Mutations in a minibinder designed against an Alicyclobacillus DUF4258 domain-containing protein

Target sequence: METSGGNGNAYQKHWPLLKSVLQMHLEHNLVKFTDHAKGRMVERGIPEAVVKLAIRNGEPVEMHSPYTYPYGENPFQNRDPVFTIVGRPEKGKPSLAIALAISNVRGEARFSVVTVLTDLRHSRHNQHNQ

Starting binder, 87 residues: MSRNLTEDERERLREVREEIKRFFKEEDEETLKKVLEMLMVLAFAIEDEELTDEIIEAVQVAKEHGISEEAKRKIKKVERMIREIEQ

The target site comprised a helical face running from Lys13 to Val21, strand residues including Met63, Phe83 and Ile102 to Asn104, and loops around Pro66, Arg79 and Gly107. The binder's second helix lay across it, with Phe44 among largely nonpolar side chains. Its first helix reached the target's Arg79 loop, and its third met the target's Lys13 and His14. Every structure and binding outcome described here was computed, not measured. Each mutant was made from, and compared with, the best design so far, called the incumbent. All mutations were in the binder.

The first mutant, Asp8Leu with Phe44Glu and Thr52Ser, was predicted to bind far worse and yielded no reliable pose. Asp8 had formed a salt bridge with target Arg79, and Phe44 had rested against target Tyr11, His14, Leu18, Met63 and Pro81. Losing the ion pair and placing a charge in that greasy patch were both plausible causes.

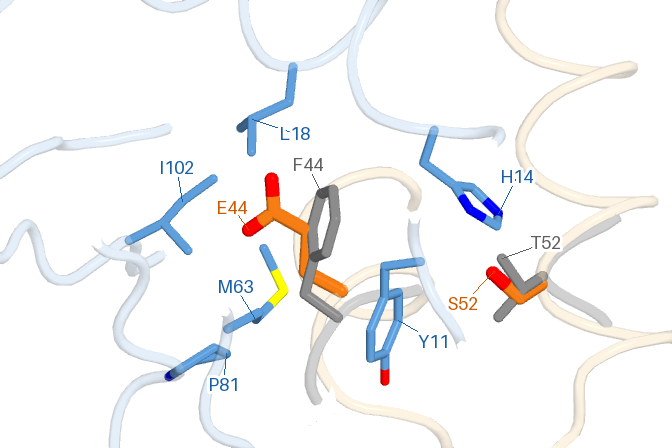
Phe44Glu and Thr52Ser laid onto the earlier pose near target Tyr11, His14, Leu18 and Met63, with old side chains gray, new ones orange and target residues blue. These views use one predicted model apiece and draw its polar contacts as dashes; the text follows the consensus of the predictions, so the two can differ.

Phe44Leu, Thr52Ser and Gln60Met together were predicted to strengthen binding, and this mutant became the incumbent. Leu44 gave up the backbone hydrogen bond and packing with target Tyr11 but kept the other contacts and added target Ile102. Met60 reached target Leu17, whereas glutamine had had no lasting partner, and Ser52 only grazed the target. Better nonpolar packing may have helped, although no mutation was isolated.

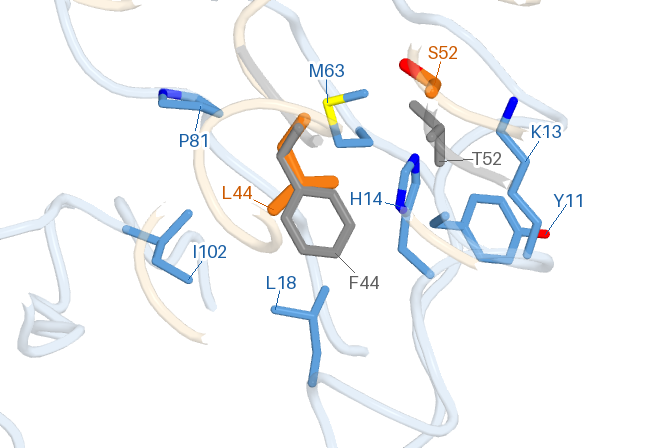
Phe44Leu and Thr52Ser with target Lys13, His14, Leu18, Met63 and Ile102.

Arg12Lys was expected to reduce affinity sharply, and no dependable pose emerged. Arg12, in the first helix, had hydrogen-bonded to the backbone of target Arg79 despite their like charges. Lysine kept the charge, which suggested that arginine's reach and hydrogen-bonding geometry were what mattered.

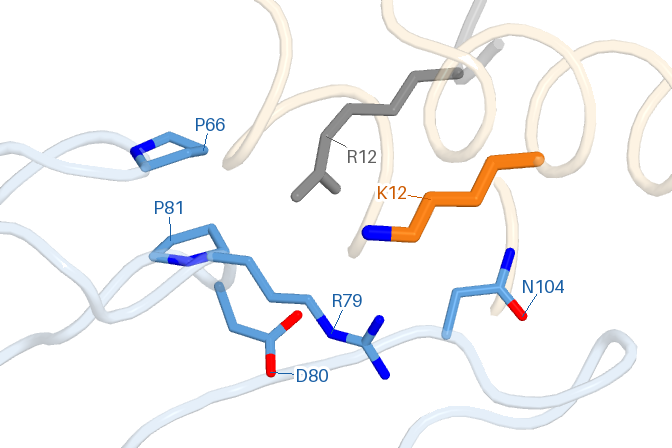
Arg12Lys beside target Arg79, Asp80 and Pro81.

Ala43Ser, in the second helix, was predicted to stabilize the complex and was carried forward. Both residues only brushed target His14, and binder Glu47 lost its packing against target Ser65. A hydroxyl could suit a neighboring histidine, but these contacts did not explain the gain.

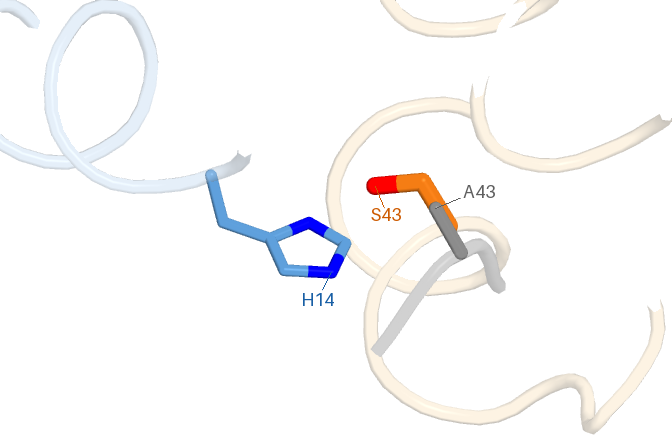
Ala43Ser beside target His14.

Combining Glu37Ser, Ala45Gly and Lys63Glu was predicted to weaken binding greatly, leaving no credible pose. Glu37 had hydrogen-bonded to the backbone of target Ala109, Ala45 had touched target Pro66 and Pro81, and Lys63 had lain against target Leu17. All three side chains became shorter, and glycine may also have loosened the second helix.

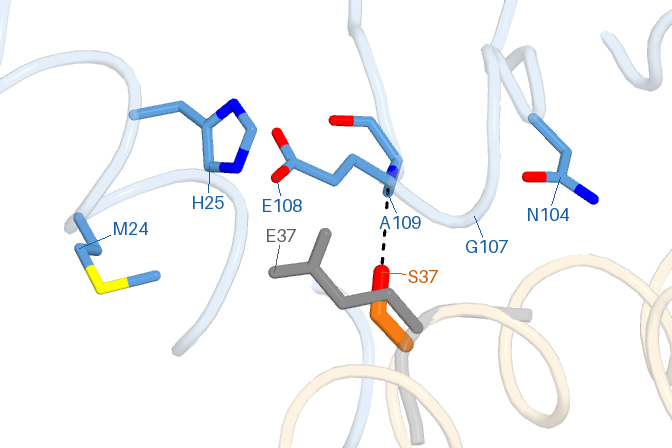
Glu37Ser near target Gly107, Glu108 and Ala109.

Lys25Arg left predicted binding essentially unchanged and was not kept. Neither residue at this first-helix position made steady contact with the target.

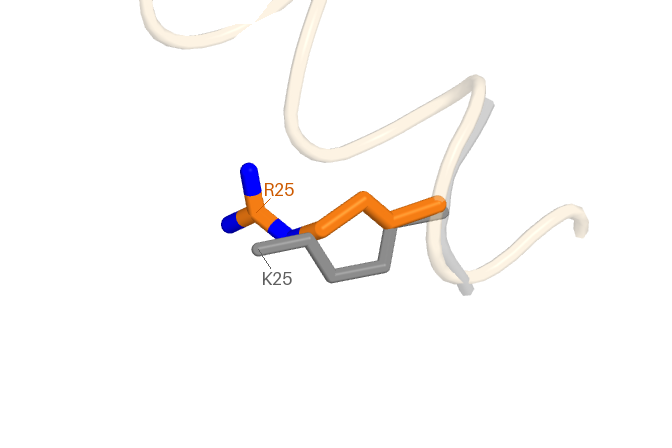
Lys25Arg, with no target residue close enough to draw.

The mutant carrying Glu37Trp, Leu44Ser and Ile56Glu was expected to be a much weaker binder and could not be placed with confidence. Leu44 had sat among target His14, Met63, Pro81, Phe83 and Ile102, and Ile56 against target Lys13 and His14. Making both polar probably cost packing, while tryptophan may have been too large for Glu37's place beside target Ala109.

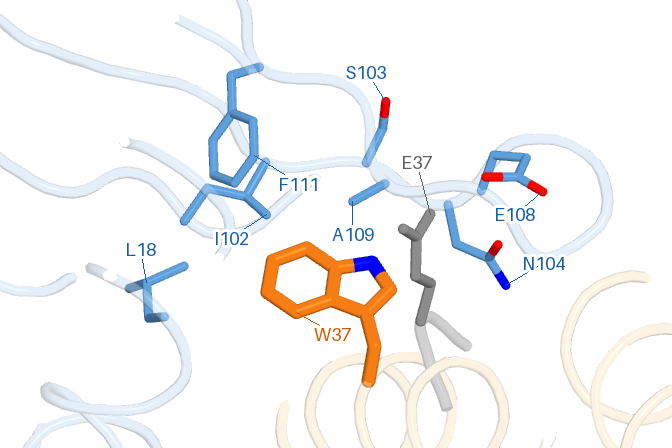
Glu37Trp with target Ile102, Asn104, Ala109 and Phe111.

Val41Phe, Glu49Asn and Ile56Trp were together predicted to destabilize the complex markedly. Phe41 added target Pro81 and Ile102 to valine's contacts with Ser103 and Asn104, Trp56 traded target Lys13 for Leu17, and Asn49 lost glutamate's marginal contacts. Binder Leu44 gained target Tyr11 but lost His14, and binder Ala45 left target Pro66, suggesting that the large rings had displaced the second helix.

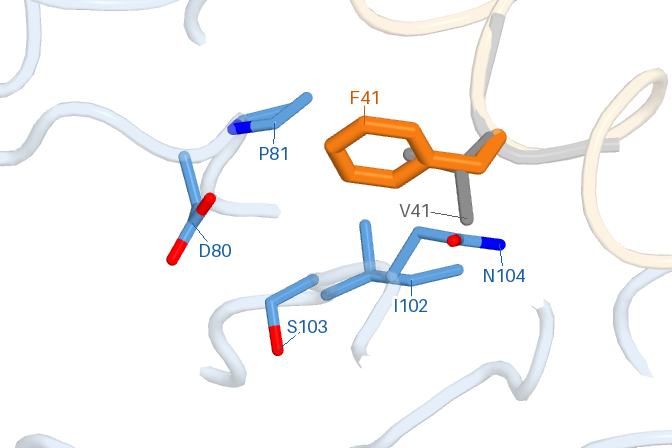
Val41Phe with target Pro81, Ile102, Ser103 and Asn104.

Glu30Arg made no appreciable difference to predicted affinity, and the incumbent stood. The charge reversal fell at a second-helix position that had no stable target partner before or after.

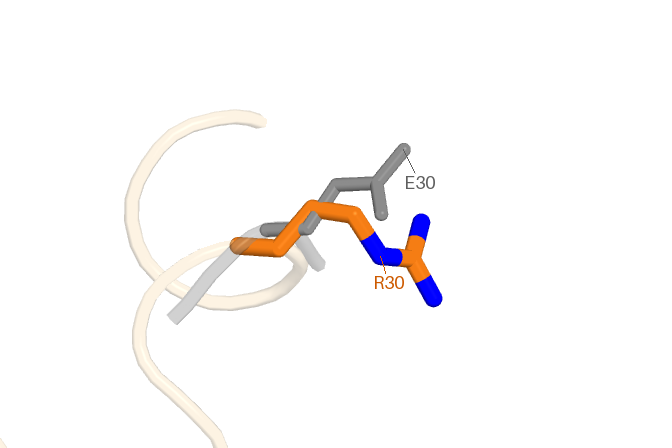
Glu30Arg, with no target residue within drawing range.

With Leu44Trp, the binder was predicted to bind much worse. Tryptophan hydrogen-bonded to target His14 and picked up target Leu18, but lost target Phe83. The contacts alone did not account for so large a drop; the indole may have been too bulky to seat well.

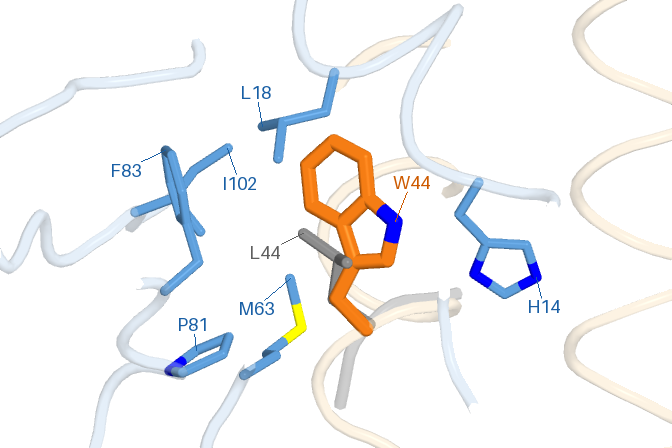
Leu44Trp among target His14, Leu18, Met63, Phe83 and Ile102.

A large reduction in affinity was expected for Asp8Tyr. Tyrosine touched target Pro66 and Arg79, but the salt bridge to Arg79 and the packing against target Tyr67 disappeared, as did the hydrogen bond from binder Arg12. Binder Ile56 also replaced Lys63 against target Leu17. Asp8 and Arg12 thus appeared to hold the Arg79 loop jointly.

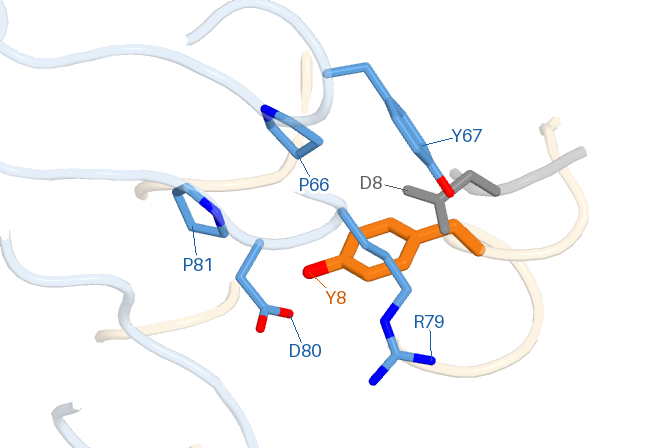
Asp8Tyr with target Pro66, Tyr67 and Arg79.

Val41Ala, Ile56Val and Lys63Ala in combination were predicted to weaken binding severely, with no trustworthy pose. The original residues had covered target Ser103 and Asn104, Lys13 and His14, and Leu17, respectively. Trimming all three presumably removed too much packing surface.

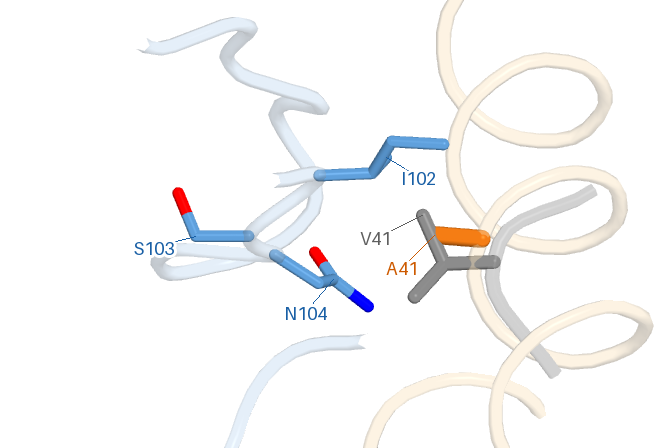
Val41Ala facing target Ile102, Ser103 and Asn104.

Asp8Glu, Lys34His and Leu44Asp gave what was expected to be a far weaker binder, again without a reliable pose. A carboxylate among target Met63, Phe83 and Ile102 would be costly to strip of water. However, lengthening the partner of target Arg79, or changing Lys34 where it lay on target Gly107, could also have contributed.

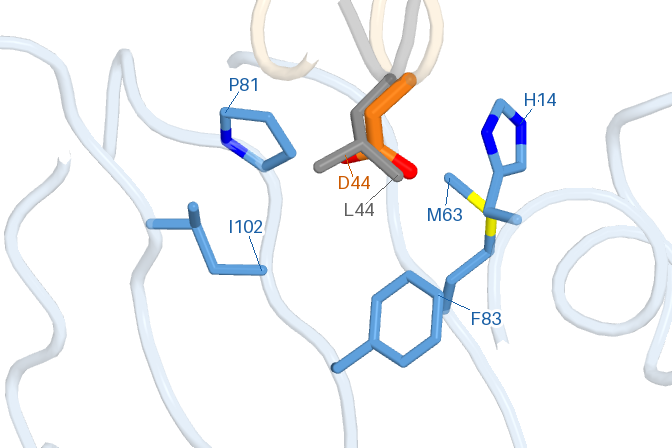
Leu44Asp laid onto the earlier pose, with target His14, Met63, Pro81, Phe83 and Ile102.

Ile56Lys alone was predicted to destabilize the complex substantially. Isoleucine had packed from the third helix against target Lys13 and His14, whereas lysine only skimmed these and Leu17, and binder Leu44 lost target Ile102. Poorer packing and a positive charge near target Lys13 were likely reasons.

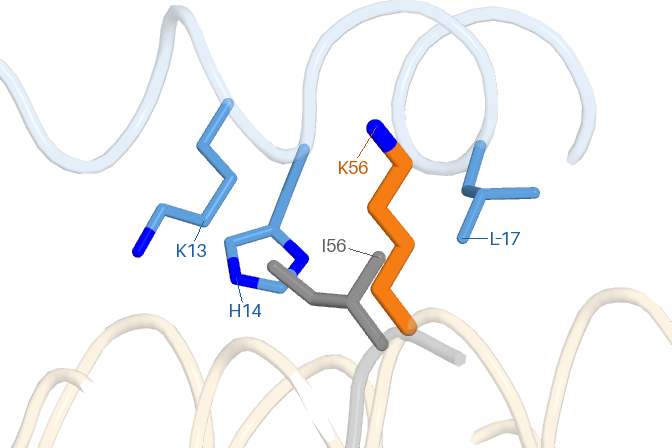
Ile56Lys beside target Lys13, His14 and Leu17.

Leu44Val was predicted to bind about as well as the incumbent and was not adopted. Valine exchanged target Ile102 for Leu18 while retaining His14, Met63, Pro81 and Phe83. The patch apparently accepted a smaller side chain that remained hydrophobic.

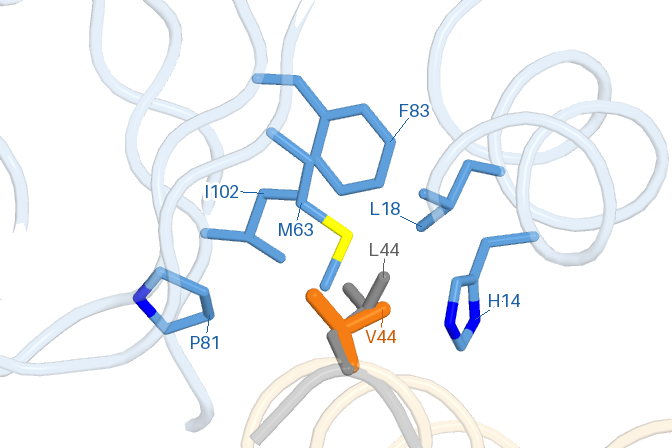
Leu44Val among target His14, Leu18, Met63, Pro81 and Phe83.

Glu47Asp, in the loop after the second helix, neither raised nor lowered expected affinity noticeably, so glutamate stayed. It had only grazed target Ser65 in the incumbent, and the shorter aspartate made no lasting contact, so little seemed to be at stake.

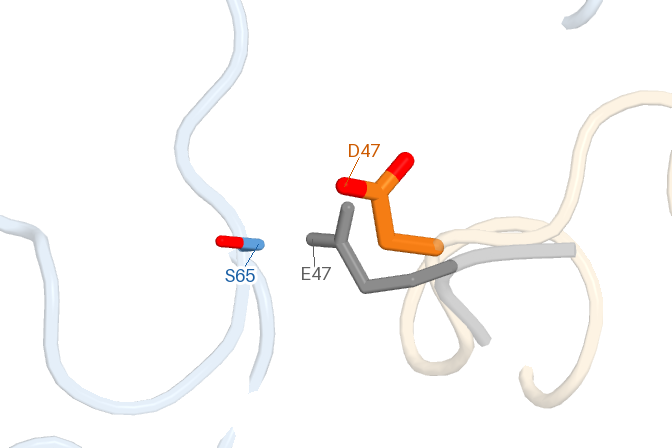
Glu47Asp near target Ser65.

Lys34Ala, Glu49Ile and Ile56Lys were jointly predicted to bind far worse, and no convincing pose was found. Lys34 had packed against target Gly107, and Glu49 had faintly touched target Ser4 and Lys13. Because Ile56Lys had caused a large loss by itself, the effects of the other two could not be judged.

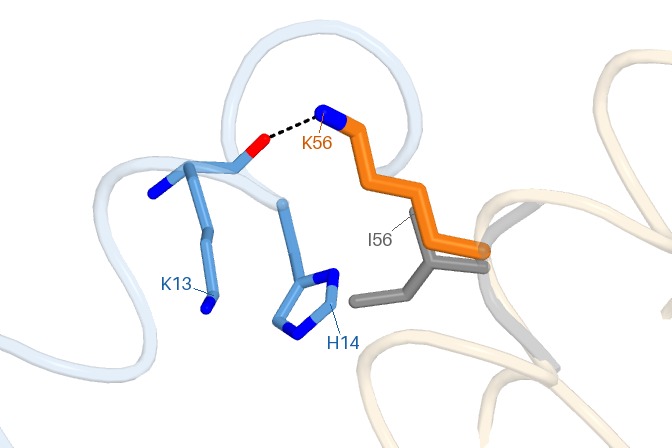
Ile56Lys with target Lys13 and His14.

Leu36Gln, Glu37Val and Lys76Glu together were expected to enhance affinity, and the mutant replaced the incumbent. Val37 lost the hydrogen bond to target Ala109 but packed along Gly107, Glu108 and Ala109, and it removed a negative charge near Glu108. Binder Glu47 regained packing on target Ser65, and Ile56 added target Leu17. Positions 36 and 76 had no steady target contacts, making Val37 the likeliest contributor, though it was not tested alone.

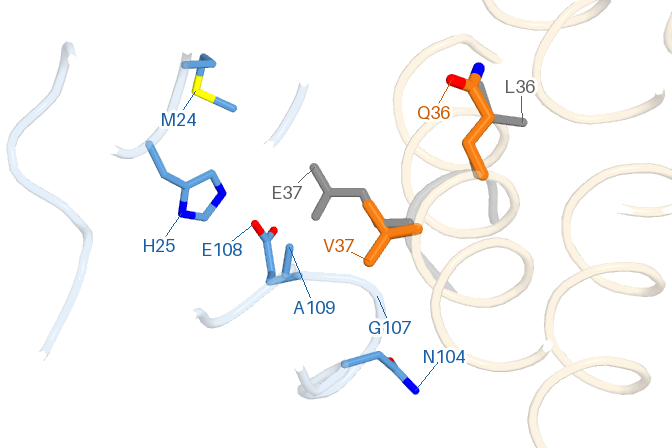
Glu37Val and Leu36Gln, with target Asn104, Gly107, Glu108 and Ala109.

This last mutant was the best overall and was predicted to bind far better than the starting design, with a confidently modelled interface. It carried Leu36Gln, Glu37Val, Ala43Ser, Phe44Leu, Thr52Ser, Gln60Met and Lys76Glu. In its model, binder Ser43, Glu47 and Lys63 hydrogen-bonded to target His14, Ser65 and Ser20, respectively.

Final sequence: MSRNLTEDERERLREVREEIKRFFKEEDEETLKKVQVMLMVLSLAIEDEELSDEIIEAVMVAKEHGISEEAKRKIEKVERMIREIEQ

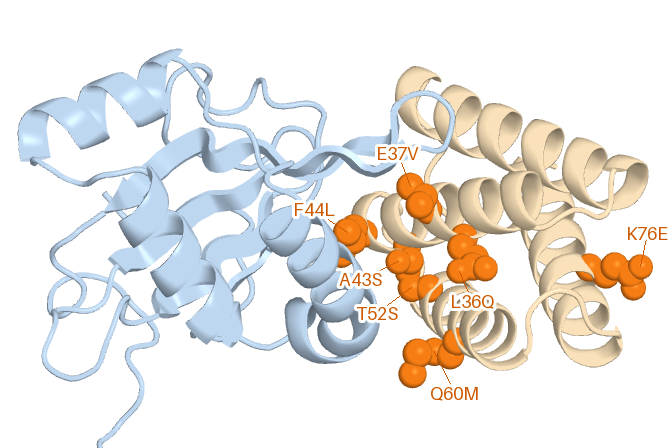
The final complex, with the target pale blue, the binder pale orange and side chains differing from the start as orange spheres.

Overall, the predictions favored a moderately sized hydrophobic center with specific polar contacts around it. Binder position 44, facing target Pro81, Phe83 and Ile102, suited leucine or valine. Position 56 suited isoleucine against the target helix, where binder Met40, Val59 and Met60 also covered Leu17. Valines at binder positions 37 and 41 fitted the target stretch from Ser103 to Ala109, although their support came from combined mutations. Among polar residues, the predictions favored binder Asp8 and Arg12 at target Arg79 and Ser43 beside target His14, while the untested Asp53 paired with target Lys13.

They disfavored tryptophan at binder position 44, lysine at 12 or 56, and tyrosine at 8. With less certainty, since several changes came together, they also argued against small polar or acidic residues at 44, large rings at 41 and 56, and trimming several packing residues at once. The substitutions tried at 25, 30 and 47 offered no predicted advantage.